# Fitting a minibinder to the helical face of gp28

How do you cover a greasy patch that has charges all around it? That was the problem posed by this site on protein gp28 of bacteriophage A118. Its helices presented F70, V84, L88, M91 and L92, bordered by K81, D89, K95 and K96. A partner had to bury the hydrocarbon without stranding those charges away from water.

The target sequence: MKLDEYLKLNNTTRYEVAKISGIPETSFKSIRNRDVNNLSGRFYRAIGLVLGKTGGQIYDEITADENTVFNFLGKHHVHDKERVTELLDYMLYFKKHDIDVTNVSFNRFENEIENGNISGDEDDVLKVIDNLIENFKNMKENVESGNLPTLEKID

The starting binder, 93 residues long: MEKVFAEVQKLSSKDIIFLAASLAHMVENDYSDEEVEKFLDRFLEIAGKSPRKRRQYARELRRLKRALDRLPDDSPKVRKFKRFVDEMIRRLQ

In silico complex, binder last:
């Protein structure tokens, strides 16, 4: 979701957020069309001040997209059936327990590839997938032991 | 199948977006009918507990189906995806 779309849905504007947060409106103008994963945390915290939410909650709401996993898999031509089947099994498990797993790790990794910080070759893409599977495994173990994960703990 | 994924993104229910995107991926990557049916069975057991939600999900899938029927793409994979969508509509009623 783009920044202006999110703000409009929440009955606010860049001007209102700038006014309340003390961040200059010109700073918001420069980020208008920027990828949400390239925004600094201060902008999310600023929006949170207006909406009565944490910066992390704002980030999770803007980036929440149930098909982000499949967009990533398709863009990087991931056809590894075993890994994808395991991802689907974890996602079904979390839906059973009403846990909304966002694809924040995929969005962050995608931005690092675009910025040239990480190679986008097959081995790096498969490592990202294996790390996500491990994180889902750990989250499932916490749910089963009665220790529910918080979305604030992102590896 | 790119246009299928694009139409899935226009749905409003997070659960139906997940179902439809998962199904589209499995069809695109030549999962067996048995593997697809196993996934559909698990989704229905978990997500389709409420008669109200089941009717909402079926309505969303009918909207998706109508949008896909307007597309000029009649490839075998698109037809197979449509058949599974029709199956899910029937099972949600």
């Amino acid at each position: 979701m783009k920044l202006d779309e999110y703000l409009k849905l929440n009955n606010t504007t860049r001007y209102e957020v700038a006014k309340i947060s003390g961040i200059p409106e010109t700073s918001f103008k420069s980020i208008r069309n920027r990828d949400v994963n390239n925004l600094s945390g201060r902008f999310y915290r600023a929006i949170g001040l207006v909406l009565g939410k944490t910066g992390g909650q704002i980030y999770d709401e803007i980036t929440a997209d149930e098909n982000t996993v499949f967009n990533f898999l398709g863009k990087h031509h991931v056809h590894d059936k075993e890994r994808v089947t395991e991802l689907l099994d974890y996602m079904l498990y979390f839906k059973k327990h009403d846990i909304d797993v966002t694809n924040v790790s995929f969005n962050r990794f995608e931005n690092e590839i675009e910025n040239g910080n990480i190679s986008g070759d097959e081995d790096d893409v498969l490592k990202v997938i294996d790390n996500l599977i491990e994180n889902f495994k750990n989250m499932k173990e916490n749910v089963e032991s009665g220790n529910l994960p918080t979305l604030e703990k992102i590896d | 199948m790119e246009k299928v994924f694009a139409e899935v993104q226009k749905l409003s229910s997070k659960d139906i977006i997940f179902l439809a995107a998962s199904l589209a991926h499995m069809v695109e990557n030549d999962y067996s009918d048995e593997e697809v049916e196993k996934f559909l069975d698990r989704f229905l057991e978990i997500a389709g507990k409420s008669p109200r939600k089941r009717r909402q999900y079926a309505r969303e899938l009918r909207r998706l189906k109508r949008a896909l029927d307007r597309l000029p793409d009649d490839s075998p994979k698109v037809r197979k995806f449509k058949r599974f969508v029709d199956e899910m509509i029937r099972r949600l009623q």

Every structure here was predicted, and every effect on binding was computed from those models rather than measured. The binder laid helices 2 and 3, and the loop between them, across the site. Each variant was made from the current lead and compared with it.

## Helices 1 and 2

Let's begin in helix 1 with Q9K. The glutamine had rested against target N67 and hydrogen-bonded to target N71. Predicted binding was stronger, and this variant became the current lead. Yet the lysine only grazed N71, and binder Y31 lost its hydrogen bond to target T85, so the contacts did not explain the gain.

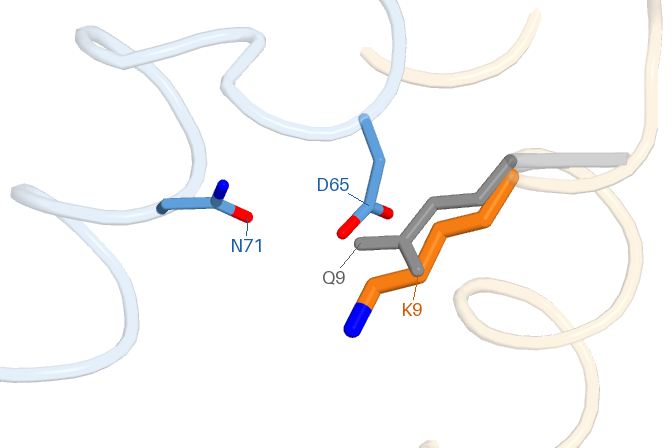
Q9K near target D65 and N71, with the old binder overlaid on the new pose, the old side chain gray, the new one orange and target residues blue. Only one of the repeated predictions is pictured each time, with dashes for its possible hydrogen bonds; the text follows the consensus of the predictions, so the two can differ.

S22M+N29D changed helix 2, where the serine had touched target F70 and the asparagine had hydrogen-bonded to target H79. Predicted affinity fell sharply. The methionine reached both F70 and target L88, while binder M26 lost L88; the aspartate met H79 without the hydrogen bond. Crowding was a plausible cause, though either substitution could have been responsible.

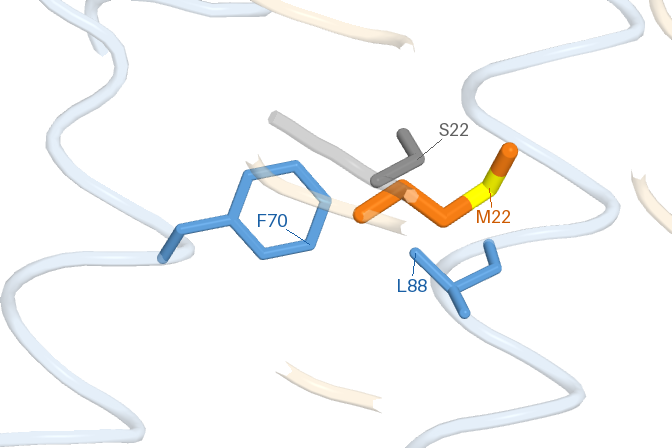
S22M beside target F70 and L88.

## Around target L92 and K95

R42Y took us to helix 3. The arginine lay against target L92 in the current lead, and in the starting model it had also paired with target D89. By the model, this variant was far less likely to bind. It had no reliable pose from which to read contacts, although a rigid ring may simply have been hard to accommodate.

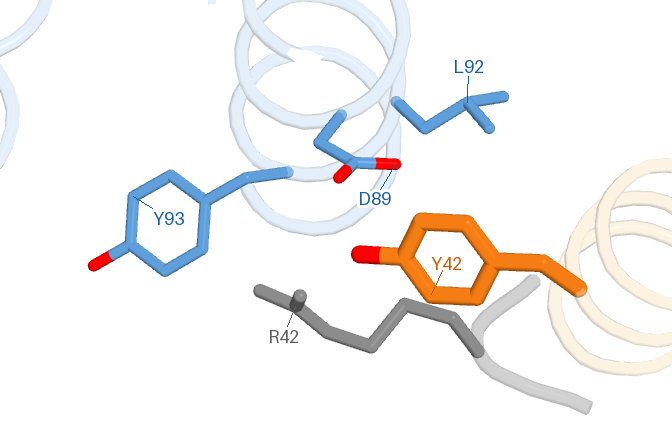
R42Y with target D89, L92 and Y93.

R42E reversed the charge of that same arginine alongside target L92. The substitution was predicted to be harmful. Glutamate kept the L92 contact, so I would suspect electrostatics: it put a negative charge in the neighborhood of target D89.

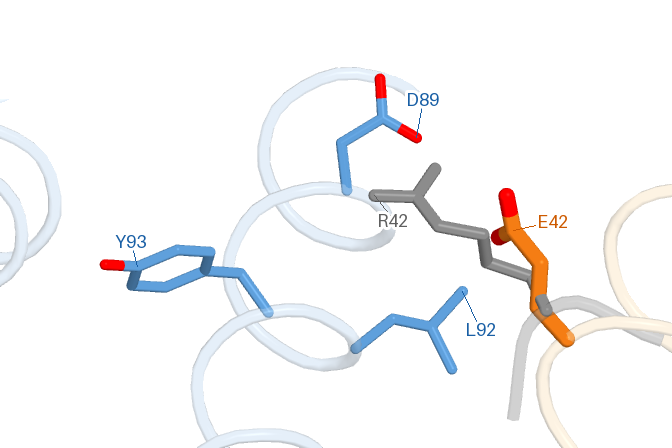
R42E with target D89, L92 and Y93.

Back in helix 2, D15Q neutralized an aspartate that had formed a salt bridge with target K95. Predicted binding was much weaker. The glutamine hardly reached the lysine, and binder I46 lost contact with it too. The charge pair had probably also held K95 where other side chains could lean on it.

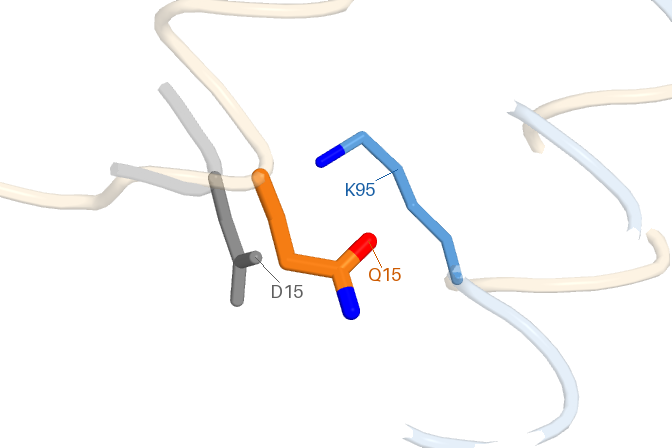
D15Q opposite target K95.

I46W replaced a helix 3 isoleucine nestled among target L92, K95 and K96. This variant was predicted to bind more weakly. Tryptophan retained the lysines but lost L92, and binder R42 ended up close to the like charge of K96. A new hydrogen bond from binder Y31 to the backbone of target K81 apparently did not compensate.

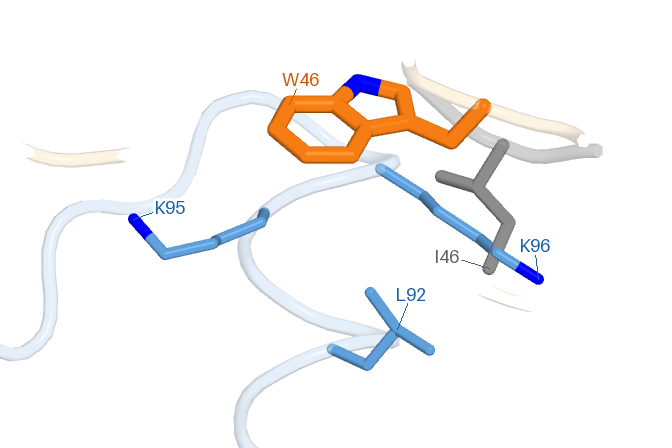
I46W among target L92, K95 and K96.

With F39L, also in helix 3, leucine stood in for a ring that had spanned target L88 and L92. Predicted affinity dropped. The leucine reached only L92, and binder M26 also came off L88, suggesting that the smaller side chain left this patch underfilled.

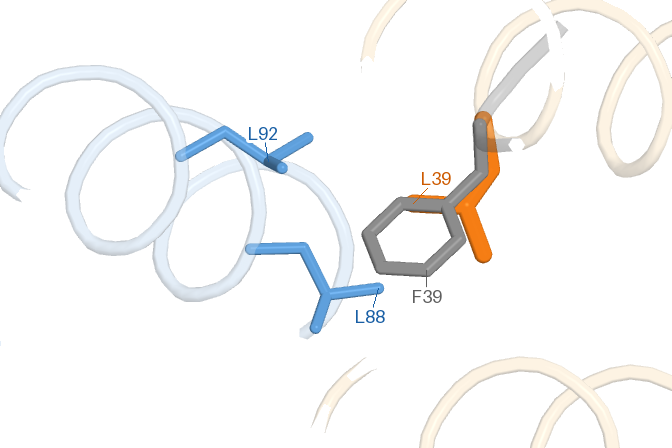
F39L facing target L88 and L92.

## The loop and the flanking helices

Y31F removed the hydroxyl from a loop tyrosine that lay against target K81. It was predicted to be helpful, and the variant took over as the current lead. The ring now contacted target K81, V84 and T85. Nearby, binder N29 traded its hydrogen bond to target H79 for one to the backbone of D80, while binder S22 and H25 loosened from target F70 and V84, respectively. The hydroxyl had already lost its T85 partner, so shedding it probably let the ring settle against nonpolar surface.

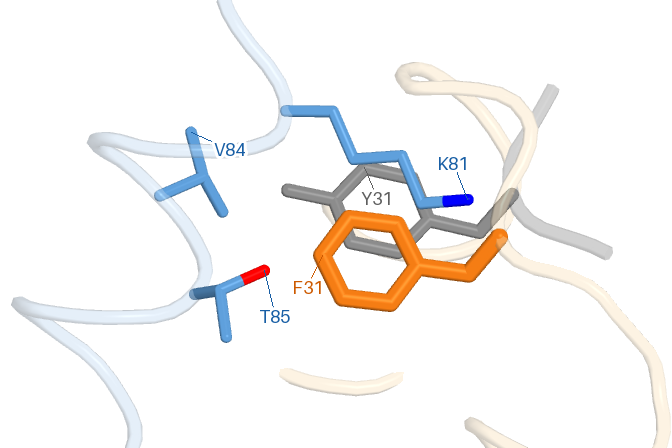
Y31F against target K81, V84 and T85.

A21G+R42S shortened a residue in each flanking helix. The alanine had touched target F70; the arginine, in this lead, bridged to target D89 and lay on L92. The pair was predicted to be harmless, with binding about unchanged, and was not kept. Both new residues scarcely met the target, while binder K14 gained a hydrogen bond to the backbone of target A64. The D89 salt bridge thus looked dispensable, although compensation could have masked a cost.

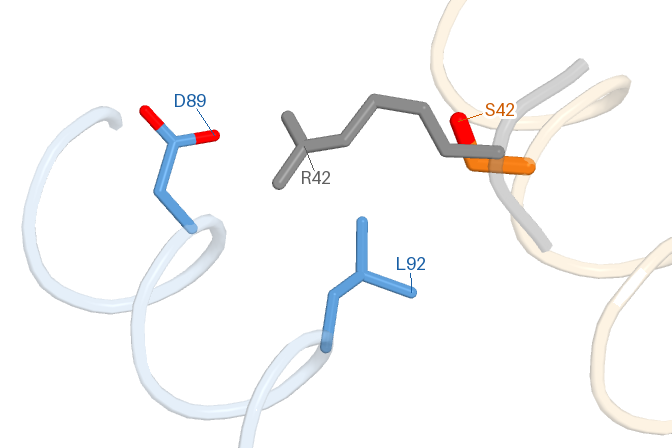
R42S near target D89 and L92.

E28Y+N29T altered the end of helix 2, where the glutamate had contacted target H79 and the asparagine had bonded to the backbone of target D80. The model made this variant less likely to bind. Tyrosine only brushed H79, which binder M1 now touched, and threonine met target H79 and K81 without that bond. Losing the hydrogen bond may have mattered, but the two substitutions could not be separated.

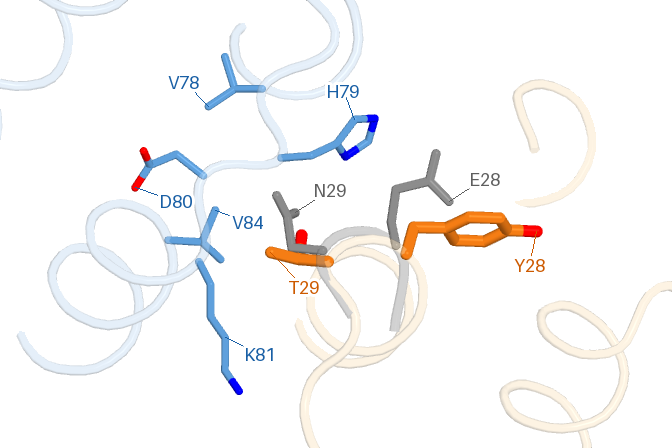
E28Y+N29T near target V78, H79, D80, K81 and V84.

S22T added one methyl group to a helix 2 serine that now only skimmed target F70 and L88. Predicted affinity fell steeply. Threonine pressed on both, but binder A21 lost F70 and binder N29 lost its bond to target D80. As with methionine earlier, extra bulk here seemed to displace neighboring contacts.

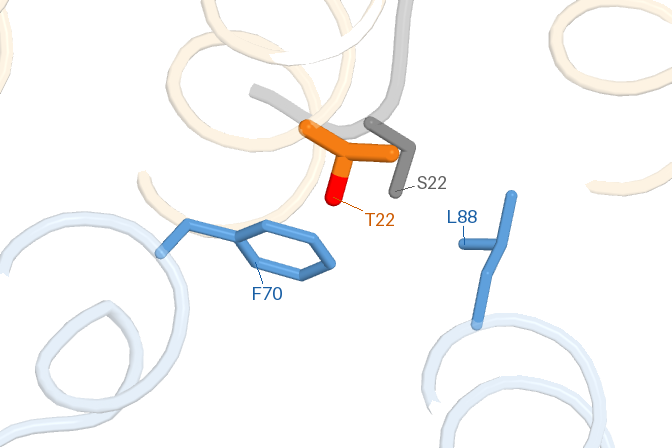
S22T between target F70 and L88.

## Helix 3 and target D89

R42I+K77T replaced the arginine that engaged target D89 and L92, along with a helix 5 lysine that had no consistent target contact. The variant was predicted to bind far more weakly. The pose shifted, with isoleucine against target L88 and L92 and threonine still making no lasting contact. Since serine had been tolerated at 42, awkward branched bulk seemed a likelier cause than the lost salt bridge, though K77T could have contributed.

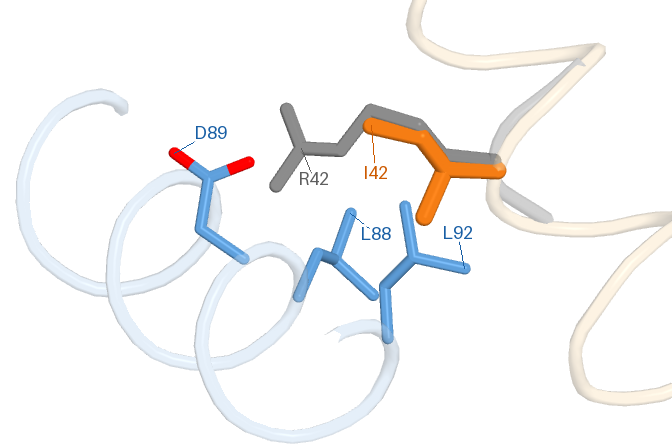
R42I near target L88, D89 and L92, with the old binder overlaid on the new pose.

F39Q put an amide in place of the ring resting on target L92. Predicted binding weakened. Glutamine hydrogen-bonded to target D89 but gave up L92. Taken with the leucine variant, this suggested that the position needed a broad nonpolar surface.

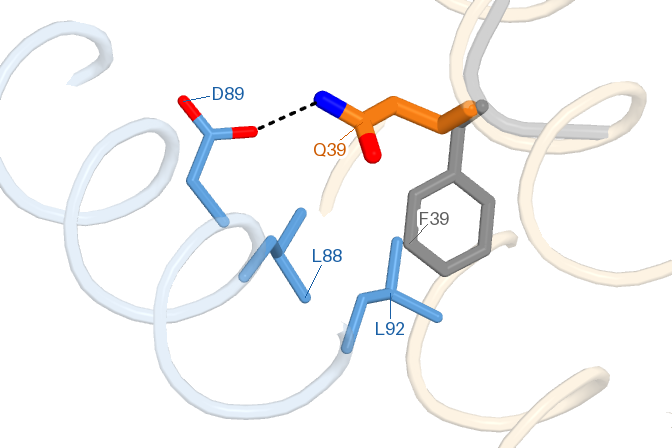
F39Q near target L88, D89 and L92, with the old binder overlaid on the new pose.

## Helix 2 and target F70

H25V+M26I exchanged a histidine on target F70 and L73 and a methionine on target L88. Together they were predicted to be harmful. All those contacts survived, valine added target V84, and binder S22 regained F70, so contacts offered no explanation. Two adjacent beta-branched residues may have strained the helix.

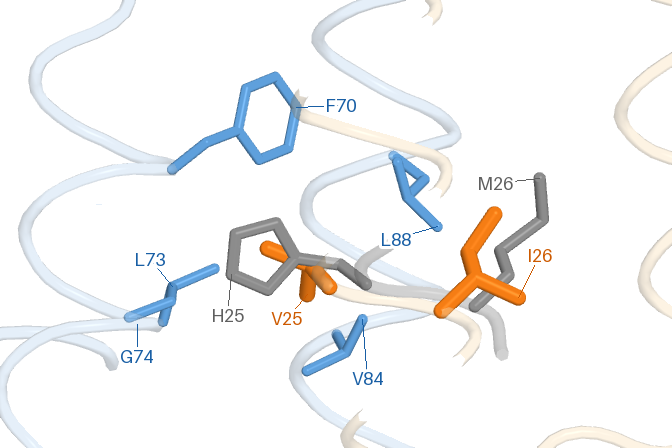
H25V+M26I with target F70, L73, G74, V84 and L88.

A21F+E87R changed the alanine on target F70 and a helix 5 glutamate with no stable target contact. Predicted affinity rose, making this variant the current lead. Phenylalanine covered target N67 as well as F70, and binder N29 gained target V84; the arginine formed no regular contact. The ring was the more obvious explanation, but it was never tested alone, and the charge reversal might have helped.

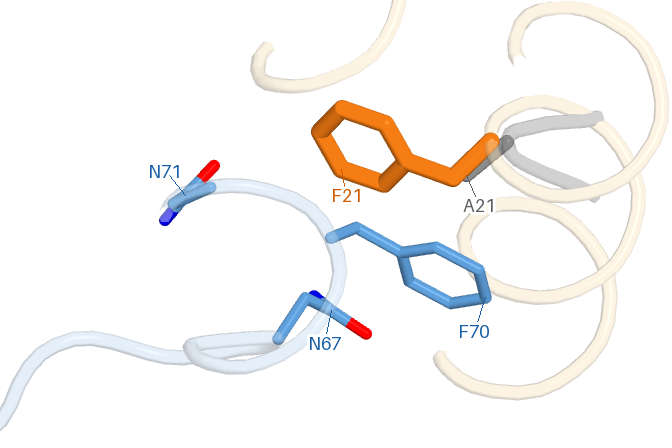
A21F beside target N67, F70 and N71.

F18L trimmed a ring that touched target F70, M91, L92 and K95. This variant was less likely to bind, by the model. Leucine lost L92, while binder E28 lost its backbone hydrogen bond to target H79 and binder N29 left target V84. Although binder K14 gained a salt bridge with target D100, the ring's reach was probably worth more.

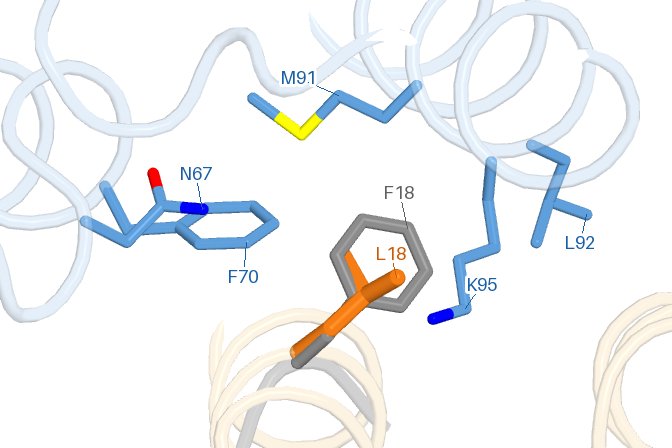
F18L among target N67, F70, M91, L92 and K95.

## What the predictions favored

The best design carried Q9K+A21F+Y31F+E87R. It had a confidently modelled interface and was predicted to bind far more tightly than the starting binder.

Its sequence: MEKVFAEVKKLSSKDIIFLAFSLAHMVENDFSDEEVEKFLDRFLEIAGKSPRKRRQYARELRRLKRALDRLPDDSPKVRKFKRFVDRMIRRLQ

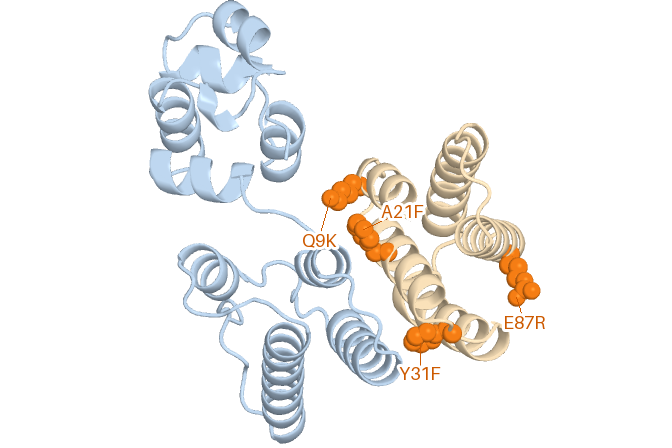
The whole final complex, with the target pale blue, the binder pale orange and side chains that differ from the start as orange spheres.

So what did this target want? The predictions favored aromatic rings over its nonpolar surface: binder F18 across target F70, M91 and L92, F39 on L92, F31 on K81, V84 and T85, and probably F21 on N67 and F70. Binder H25, M26 and I46 completed that cover. At the rim, they favored an acid at binder 15 for target K95 and, less certainly, N29 for the backbone of target D80. Binder E35 paired with target K81 but was never varied, and the preference for lysine at 9 remained unexplained.

Binder 42 accepted arginine or, in one paired variant, serine; acidic, aromatic and probably branched side chains were best avoided there. The models also argued against anything larger than serine at 22, tryptophan at 46, and giving up the rings at 18 or 39.